# Improving a Nanobody Step by Step Against a Peroxiredoxin-like Protein

## The starting design and how it sits

The target is a peroxiredoxin-like family protein from an uncultured *Clostridium* species; the chain used here may be one domain of it. Peroxiredoxins are enzymes that break down peroxides.

Target sequence: MSLTKKLEILASQSKEKMPEETLKTFMAFTQELKNSDIEKNALKIGDKAPKFSLKNAYGKVISSDELLKDGPLVINFYRGKWCPYCNLELQEYAARVNEIKALGANFVAISPELPDNEVSSDIAFEILSDTENRLAKLFKIAFELNTEVKELYTKFGFDLTVKNGYDKFELPVPATYIIDKDYNIKLSFVNVDYTKRLDINDVIKELENLKK

The binder is a nanobody, a single antibody domain that grips its target mainly through three loops, CDR1 to CDR3. Residues are numbered sequentially along each chain.

Starting design: QVQLQESGGGLVQAGGSLTLSCAVSGLISSINMMGWFRQAPGKEREFVAAINWILGFRYYTDSVKGRFTISRDNAKNTVFLQMNSLKPEDTAVYYCAAAKRDLVFGQLTPDQFDYWGQGTQVTVSS

Computed backbone of the complex, before any changes:
């Protein structure tokens, strides 16, 4: 079963159990983001990606130059370990990261969460902390939650400012990029609907095309 | 069908340590998340800690953060709760639980977990 299909099933099940007013609030905010220019202004194919150096879960600094040394880099921006859609996506990448590496590429997952030393040692890719969304802002994919969604998060006992160590309710739009060794963006997927992610089959197809 | 069996409970003095274990059997491939809940006398069952089975992402209630550590040994299909600096307020029956889905947004609650163990008593004396 593809990542796309698994995400569709998760989204359908979650919406079925969600209170109607909560669903309306999330849908209204997604529409607000769609009406903004964030997807249009995000870095895309043809742009240069910024260089970065970010801490992994253990506090070690990992550079984009290091990640790119052997070939292209797949960058996955995700919201945090509190997001079931993000966890489903990362689980599927964990199962398939050896396919990416066999194509001469590397994979990295990036979120605004603080380094917390609570990642499985069996994961064959780096998980990096983009504190204050500094890298996400350079990719032009950072956004702040509206008042209504902030209130829902607070009502559920969930405080992004504590999880991210940053006093704004700010997140990246979930996004997937492929960059080459010269920092040219070769693939971009930016979708304000947090339930949508690029299928890993499409990532693999693009990596195969880059090897030709 | 998943079966969960807790062990390692007992009586311990305040400031002491205890390790709980949860043996997992049955259809283990269906599990996405494992967790520990506890229930003190006259209170509702409350979340303590959880771990994503594949990613190893760990989640803690605030009152145990820094004192308790959840971990797993996938080769032995076992989940552990290391409890350090125990307080009388930690006295409860501790339940191992498993969920088919990762539904970690907001507070983790008992209704999100599909399978439960029988519980093991932890008593912390002053």
């Amino acid at each position: 079963m593809s990542l796309t299909k698994k995400l569709e099933i998760l989204a359908s099940q979650s919406k079925e159990k969600m209170p109607e007013e909560t669903l309306k609030t999330f849908m209204a905010f997604t529409q607000e983001l769609k009406n903004s220019d964030i997807e249009k202004n995000a870095l895309k194919i043809g742009d240069k990606a910024p260089k970065f150096s970010l801490k992994n879960a253990y506090g070690k600094v990992i550079s984009s130059d290091e990640l790119l040394k052997d070939g292209p880099l797949v960058i996955n921006f995700y919201r945090g370990k509190w997001c079931p859609y993000c966890n489903l996506e990362l689980q599927e990448y964990a199962a398939r990261v050896n396919e990416i590496k066999a194509l001469g590429a590397n994979f990295v997952a990036i979120s605004p969460e603080l380094p917390d030393n609570e990642v499985s040692s069996d994961i064959a890719f780096e998980i990096l902390s983009d504190t204050e969304n500094r890298l996400a802002k350079l990719f032009k994919i950072a956004f702040e939650l509206n008042t209504e969604v902030k209130e829902l998060y607070t009502k559920f006992g969930f405080d992004l400012t504590v999880k991210n160590g940053y006093d704004k309710f700010e997140l990246p739009v979930p996004a997937t990029y492929i960059i080459d060794k010269d920092y040219n963006i070769k693939l971009s997927f930016v979708n304000v609907d947090y339930t949508k992610r690029l299928d890993i089959n499409d990532v693999i197809k693009e990596l195969e095309n880059l090897k030709k | 069908q998943v079966q969960l069996q807790e062990s390692g409970g007992g009586l311990v003095q305040a400031g002491g340590s205890l390790t709980l274990s949860c043996a997992v059997s049955g259809l283990i491939s269906s599990i996405n998340m494992m967790g520990w809940f506890r229930q003190a006398p006259g209170k509702e069952r409350e979340f303590v800690a959880a771990i994503n089975w594949i990613l190893g992402f760990r989640y803690y209630t605030d009152s145990v953060k820094g004192r308790f550590t959840i971990s797993r040994d996938n080769a032995k299909n076992t989940v552990f709760l290391q409890m350090n600096s125990l307080k009388p307020e930690d006295t409860a029956v501790y339940y191992c639980a498993a969920a088919k889905r990762d539904l970690v947004f907001g507070q983790l609650t008992p209704d999100q977990f599909d399978y439960w163990g029988q519980g093991t008593q932890v008593t912390v004396s002053s």

All structures and outcomes here were computed: they describe expected changes in binding, and nothing was measured in the laboratory.

In the starting model, CDR2 did much of the work. Its Phe57 lay against the target's Lys81, Asn87, Leu90 and Ile127, while Leu55 covered Asn87, Leu90 and Gln91. Around this greasy center were polar contacts: Asn52 hydrogen-bonded to the target's Gln91, and Tyr59 to Asn87 and the backbone of Lys81. CDR3 reached a second, aromatic area, where the binder's Phe105 met the target's Trp82, Tyr153, Phe156 and Phe158.

Each step below introduced one or two mutations into the best design so far, called the reference.

## 1. I54T

Against the target, the I54T variant was predicted to perform worse than the reference. Ile54, in CDR2, rested on the target's Gln91, and Thr54 touched the same residue. The contact survived in name, but threonine is smaller and more polar than isoleucine, so it probably buried less greasy surface. The starting design remained the reference.

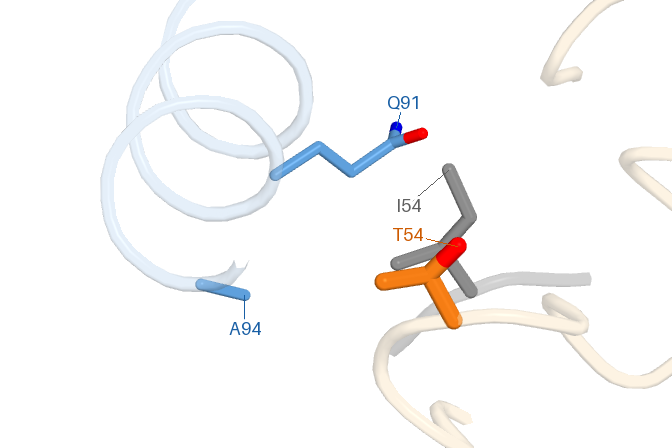
Close-up of I54T beside the target's Gln91 and Ala94, with the old side chain in gray, the new one in orange and the target's residues in blue. Throughout, dashed lines are the polar contacts of just the one model drawn; the description keeps to bonds found in a majority of the models.

## 2. N52D

The predicted effect of N52D on binding was strongly detrimental. Asn52, in CDR2, had hydrogen-bonded to the target's Gln91. With Asp52 the model gave no binding arrangement reliable enough to read contacts from. The two side chains are nearly the same size, so the new negative charge is the likelier problem. The reference was unchanged.

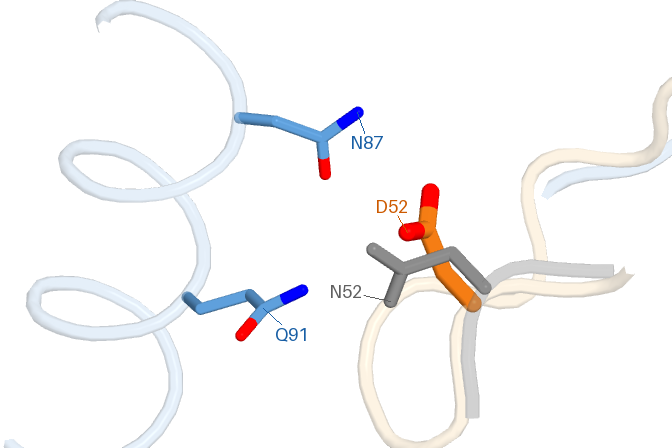
Close-up of N52D beside the target's Asn87 and Gln91.

## 3. F57I

If F57I was introduced, the predicted verdict for binding was a large impairment. Phe57 sat in the middle of the CDR2 contact, against the target's Lys81, Asn87, Leu90 and Ile127. Isoleucine is also hydrophobic, yet its variant could not be placed on the target with confidence. Greasiness alone was apparently not enough; the flat aromatic ring seemed to matter. Phe57 stayed.

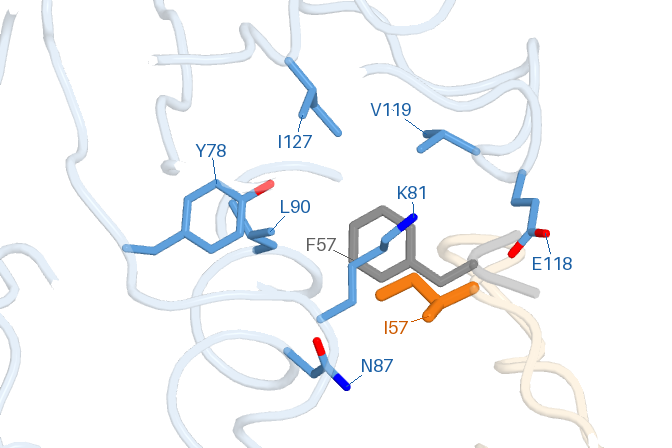
Close-up of F57I beside the target's Tyr78, Lys81, Asn87, Leu90, Glu118, Val119 and Ile127.

## 4. L55S + L103W

Against the target, the L55S + L103W variant was predicted to perform far worse than the reference. Leu55, in CDR2, had covered the target's Asn87, Leu90 and Gln91, and its backbone had paired with that of Ser120. Leu103, in CDR3, had only grazed Pro84. No trustworthy pose emerged for the double mutant. Replacing a buried leucine with small, polar serine is a plausible cause, but the mutations were made together, so the blame cannot be assigned. Neither was kept.

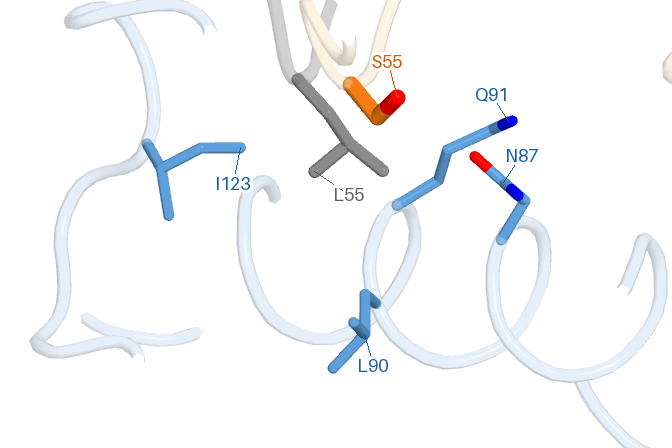
Close-up of L55S beside the target's Asn87, Leu90, Gln91 and Ile123.

## 5. N52Y

The predicted effect of N52Y on binding was detrimental. Tyr52 turned to the target's Asn87, hydrogen-bonding to it and lying against it, while the hydrogen bond from position 52 to Gln91 disappeared. Neighbors shifted too: the binder's Ile54 moved from Gln91 to Ala94, Asp102 lost its hydrogen bond to Asn87, and Phe57 gained Tyr78 and Ile123. The much larger side chain probably disturbed an arrangement that suited compact asparagine. Asn52 was retained.

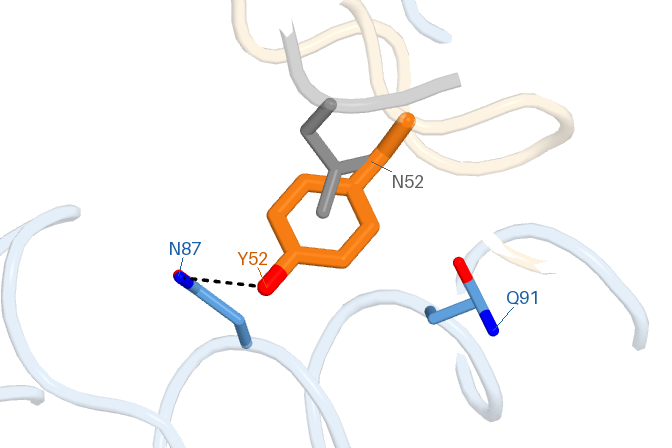
Close-up of N52Y beside the target's Asn87 and Gln91.

## 6. Y59S

If Y59S was introduced, the predicted verdict for binding was a large impairment. Tyr59, at the end of CDR2, had used its side chain to hydrogen-bond to the target's Asn87 and to the backbone of Lys81, while also lying against Lys81. Serine keeps a hydroxyl group but has no ring and a much shorter reach, which may be why the model found no dependable pose. The reference still held Tyr59.

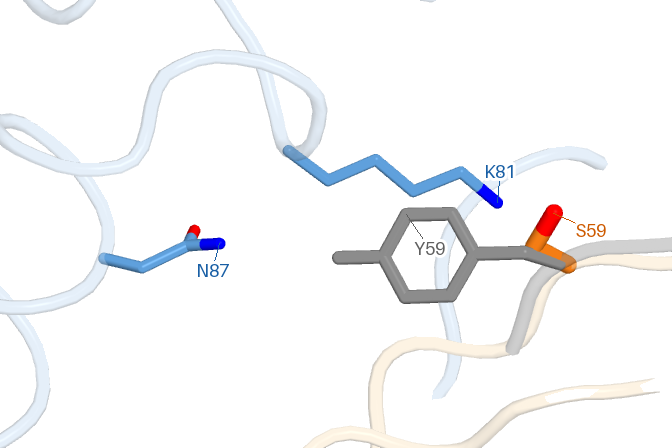
Close-up of Y59S beside the target's Lys81 and Asn87.

## 7. R58Q

Against the target, the R58Q variant was predicted to perform better than the reference. Arg58, in CDR2, had touched the target's Glu118, and its backbone had hydrogen-bonded to Lys81. Gln58 kept both contacts, added Val119, and gained a backbone-to-backbone hydrogen bond with Glu118. Elsewhere, the binder's Phe57 reached Tyr78 and Ile123, and Arg72 formed a salt bridge with Asp122. The opposite charges of arginine and Glu118 were evidently not essential; the extra backbone pairing may have counted for more. R58Q was carried forward into a new reference.

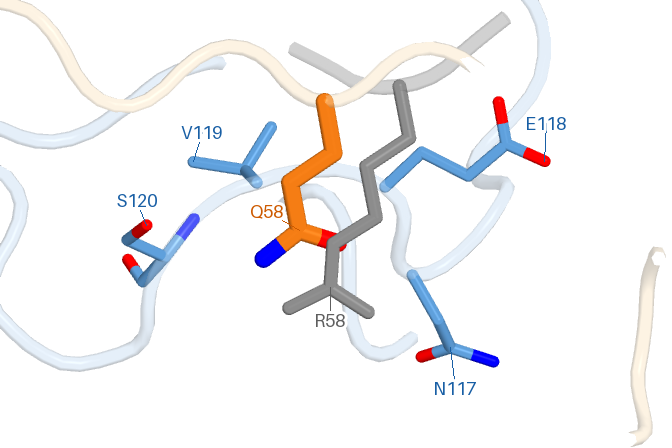
Close-up of R58Q beside the target's Asn117, Glu118, Val119 and Ser120.

## 8. V104W

The predicted effect of V104W on binding was favorable. Val104, in CDR3, had touched the target's Trp82 and Pro84. Trp104 stayed on Pro84 and extended to Tyr85 and Tyr194, though it no longer made the contact with Trp82. Other parts of the binder gained contacts as well: Lys65 formed a salt bridge with Glu118, Asp102 met Pro84, and the backbone of Phe105 paired with that of Trp82. A large aromatic side chain probably suited this surface of proline and tyrosines better than small valine. The reference now carried R58Q and V104W.

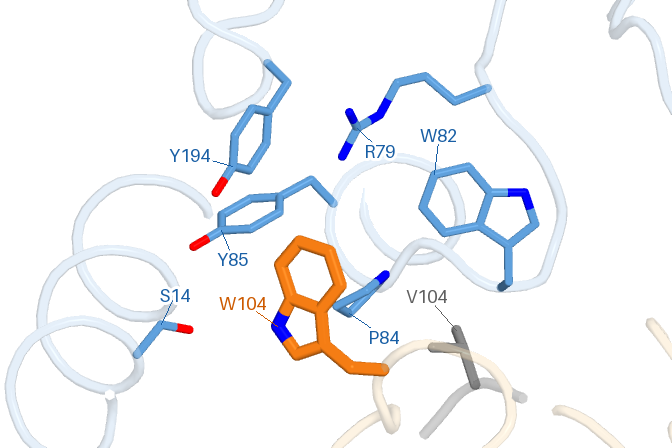
Close-up of V104W beside the target's Ser14, Arg79, Trp82, Pro84, Tyr85 and Tyr194.

## 9. F57L

If F57L was introduced, the predicted verdict for binding was a large impairment. By now Phe57 touched seven target residues: Tyr78, Lys81, Asn87, Leu90, Val119, Ile123 and Ile127. Leucine, like isoleucine before it, is hydrophobic but lacks a ring, and again no pose could be trusted. The likely lesson was the same: this site wanted an aromatic side chain. Phe57 remained.

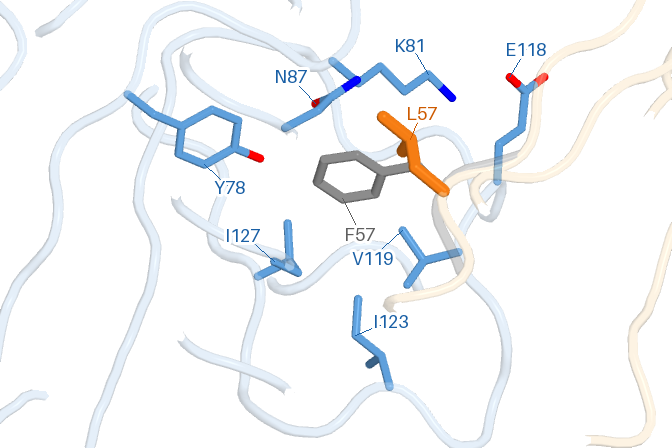
Close-up of F57L beside the target's Tyr78, Lys81, Asn87, Glu118, Val119, Ile123 and Ile127.

## 10. Q58H

Against the target, the Q58H variant was predicted to perform far worse than the reference. His58 kept the backbone hydrogen bond to the target's Lys81 and the contact with Glu118, but lost Val119 and the backbone pairing with Glu118. Nearby, backbone pairing with Ser120 passed from the binder's Gly56 to Leu55, and Phe57 lost Tyr78 and Ile123. The lost pairing at position 58 may have contributed, but these changes look modest beside so large a predicted drop. Gln58 stayed.

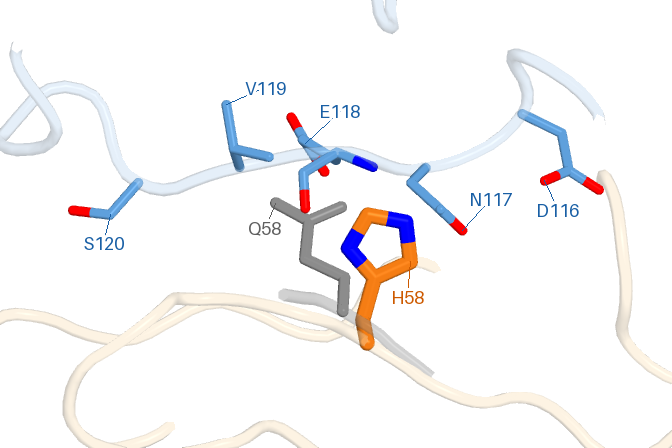
Close-up of Q58H beside the target's Asp116, Asn117, Glu118, Val119 and Ser120.

## 11. F57Q

The predicted effect of F57Q on binding was strongly detrimental. This mutation put a polar, flexible side chain where Phe57 had met the target's Leu90, Val119, Ile123 and Ile127, among others. As with isoleucine and leucine, the modelled complex was too uncertain to interpret. Glutamine lacks the ring and is also poorly matched to greasy neighbors. The reference did not change.

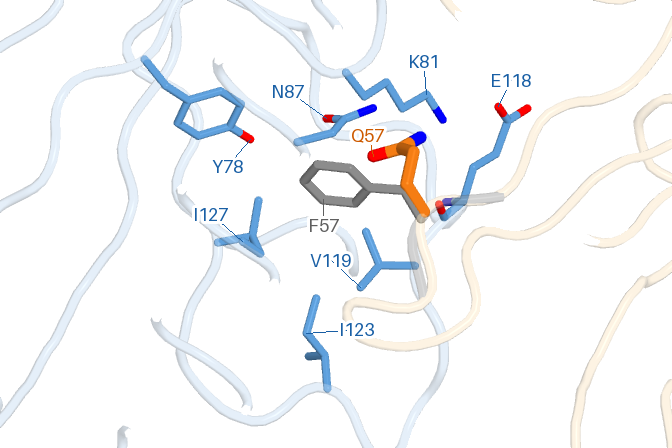
Close-up of F57Q beside the target's Tyr78, Lys81, Asn87, Glu118, Val119, Ile123 and Ile127.

## 12. R101Y

If R101Y was introduced, the predicted verdict for binding was no clear change. Arg101, in CDR3, sat near the target's Lys17, another positively charged residue. Tyr101 removed that like-charge proximity but made only glancing contact with Gln13. Relief from repulsion was probably worth little at this lightly used edge. R101Y was not adopted.

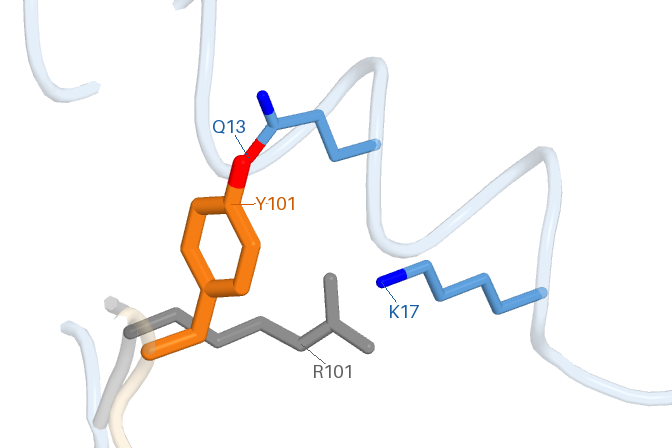
Close-up of R101Y beside the target's Gln13 and Lys17.

## 13. I54T + G106F

Against the target, the I54T + G106F variant was predicted to perform better than the reference. Thr54 still touched the target's Gln91, as Ile54 had. Gly106, in CDR3, had made only slight contact with Trp82, whereas Phe106 lay against Phe156. Asp102 gained a hydrogen bond to Gln91 and Trp104 gained Met18, while Asn32 lost its hydrogen bond to Gln91, Phe57 lost Tyr78 and Gln58 lost Val119.

The new aromatic contact is a plausible source of the gain, particularly as I54T alone had looked unfavorable in the starting design. Still, that was a different background, and the pair was not separated here. Both mutations joined the reference.

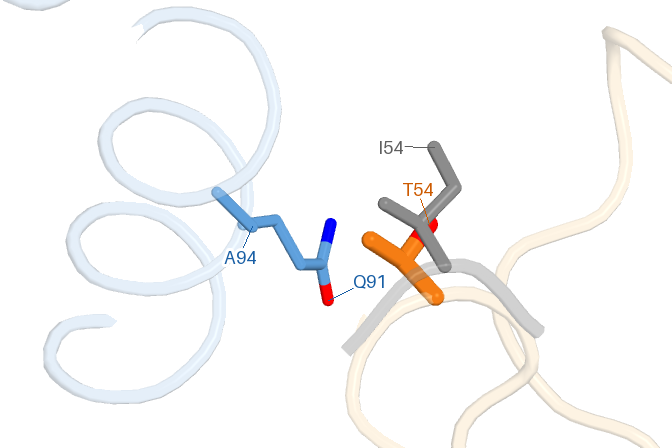
Close-up of I54T beside the target's Gln91 and Ala94.

## 14. D102F

The predicted effect of D102F on binding was roughly neutral. Asp102, in CDR3, had touched the target's Pro84 and Asn87 and hydrogen-bonded to Gln91. Phe102 gave up that hydrogen bond but covered Pro84, Asn87, Leu88 and Gln91. Meanwhile, Asn32 regained its hydrogen bond to Gln91, Asn52 switched its own from Gln91 to Asn87, and Phe57 lost Asn87. Added hydrophobic surface may simply have offset lost polar contact. Asp102 was kept.

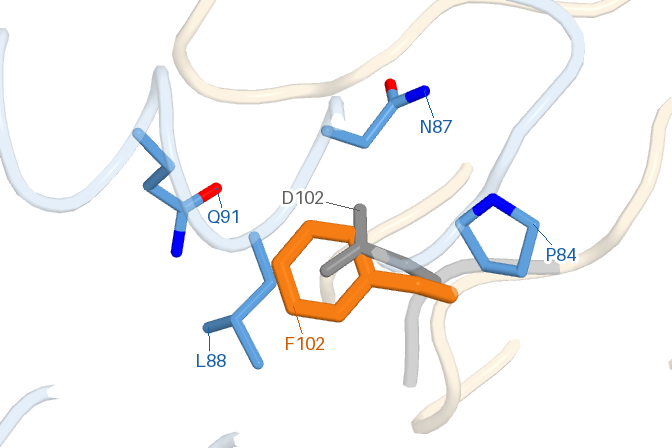
Close-up of D102F beside the target's Pro84, Asn87, Leu88 and Gln91.

## 15. D102G + F106W

If D102G + F106W was introduced, the predicted verdict for binding was essentially no change. Gly102 retained only faint contact with the target's Leu10 and Pro84. Trp106, by contrast, met Trp82, Tyr153, Phe156 and Phe158, where Phe106 had touched only Phe156. Trp104 exchanged Met18 for Cys83, and Gln58 regained Val119. A gain at 106 may have balanced a loss at 102, but the paired test cannot show it. The reference kept Asp102 and Phe106.

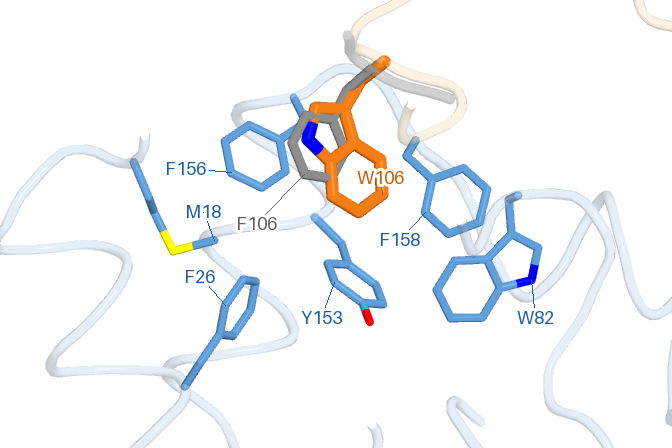
Close-up of F106W beside the target's Met18, Phe26, Trp82, Tyr153, Phe156 and Phe158.

## 16. Y59W

Against the target, the Y59W variant was predicted to perform worse than the reference. Trp59 still lay against the target's Lys81, but the side-chain hydrogen bonds to Asn87 and the backbone of Lys81 were gone. New contacts from Arg101 to Gln13 and from Phe106 to Phe26 did not make up for this. Tryptophan has a large ring but no hydroxyl, which probably explains the loss. Tyr59 stayed.

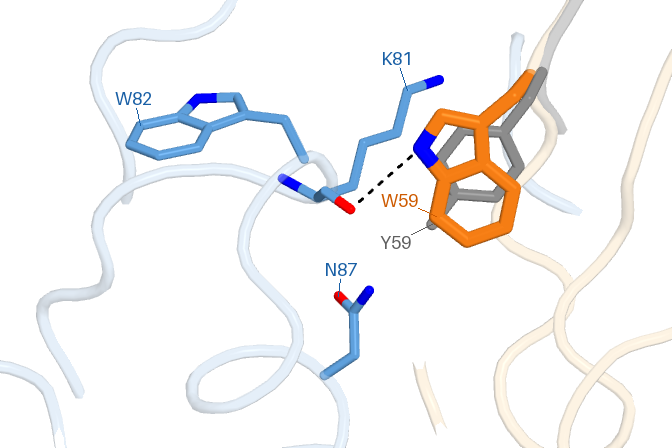
Close-up of Y59W beside the target's Lys81, Trp82 and Asn87.

## The final design

The best design overall was the one reached at step 13, carrying I54T, R58Q, V104W and G106F. It was predicted to bind far better than the starting design, with a confidently modelled interface.

Final design: QVQLQESGGGLVQAGGSLTLSCAVSGLISSINMMGWFRQAPGKEREFVAAINWTLGFQYYTDSVKGRFTISRDNAKNTVFLQMNSLKPEDTAVYYCAAAKRDLWFFQLTPDQFDYWGQGTQVTVSS

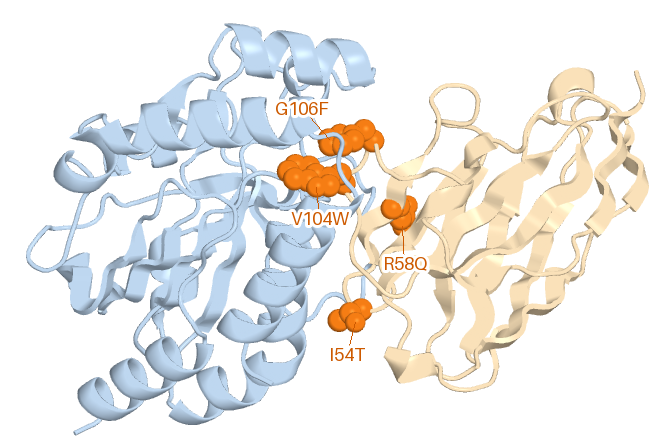
The whole final complex, with the target in pale blue, the binder in pale orange and the side chains that differ from the start as orange spheres.

## What this target wants from a binder

The predictions favor a CDR2 built around phenylalanine at 57. Isoleucine, leucine and glutamine all failed badly there, so neither greasiness nor size alone seems sufficient for the pocket around the target's Leu90 and Ile127. Tyrosine suits position 59 because it combines a ring with a hydroxyl: serine lacked the first, tryptophan the second, and both were predicted to be worse.

Position 52 favors compact, neutral asparagine facing the target's Gln91; a negative charge looked especially harmful, and a bulky tyrosine also cost binding. At 58, glutamine was preferred over both arginine and histidine, perhaps because it came with backbone pairing to Glu118. Leucine at 55 is best left alone, although its only test was shared with another mutation.

In CDR3, the predictions favor broad aromatic side chains. Tryptophan at 104 helped against the target's Pro84, Tyr85 and Tyr194. Phenylalanine at 106, near Phe156, is promising, but it arrived together with I54T. Threonine at 54 is therefore not a proven improvement: alone, in the starting design, it looked worse. Positions 101 and 102 appear more forgiving, so they offer room for change but gave no predicted gain here.

Above all, the predictions advise against trimming or recharging the CDR2 center, and favor adding aromatic surface in CDR3, where the starting design left contacts unused.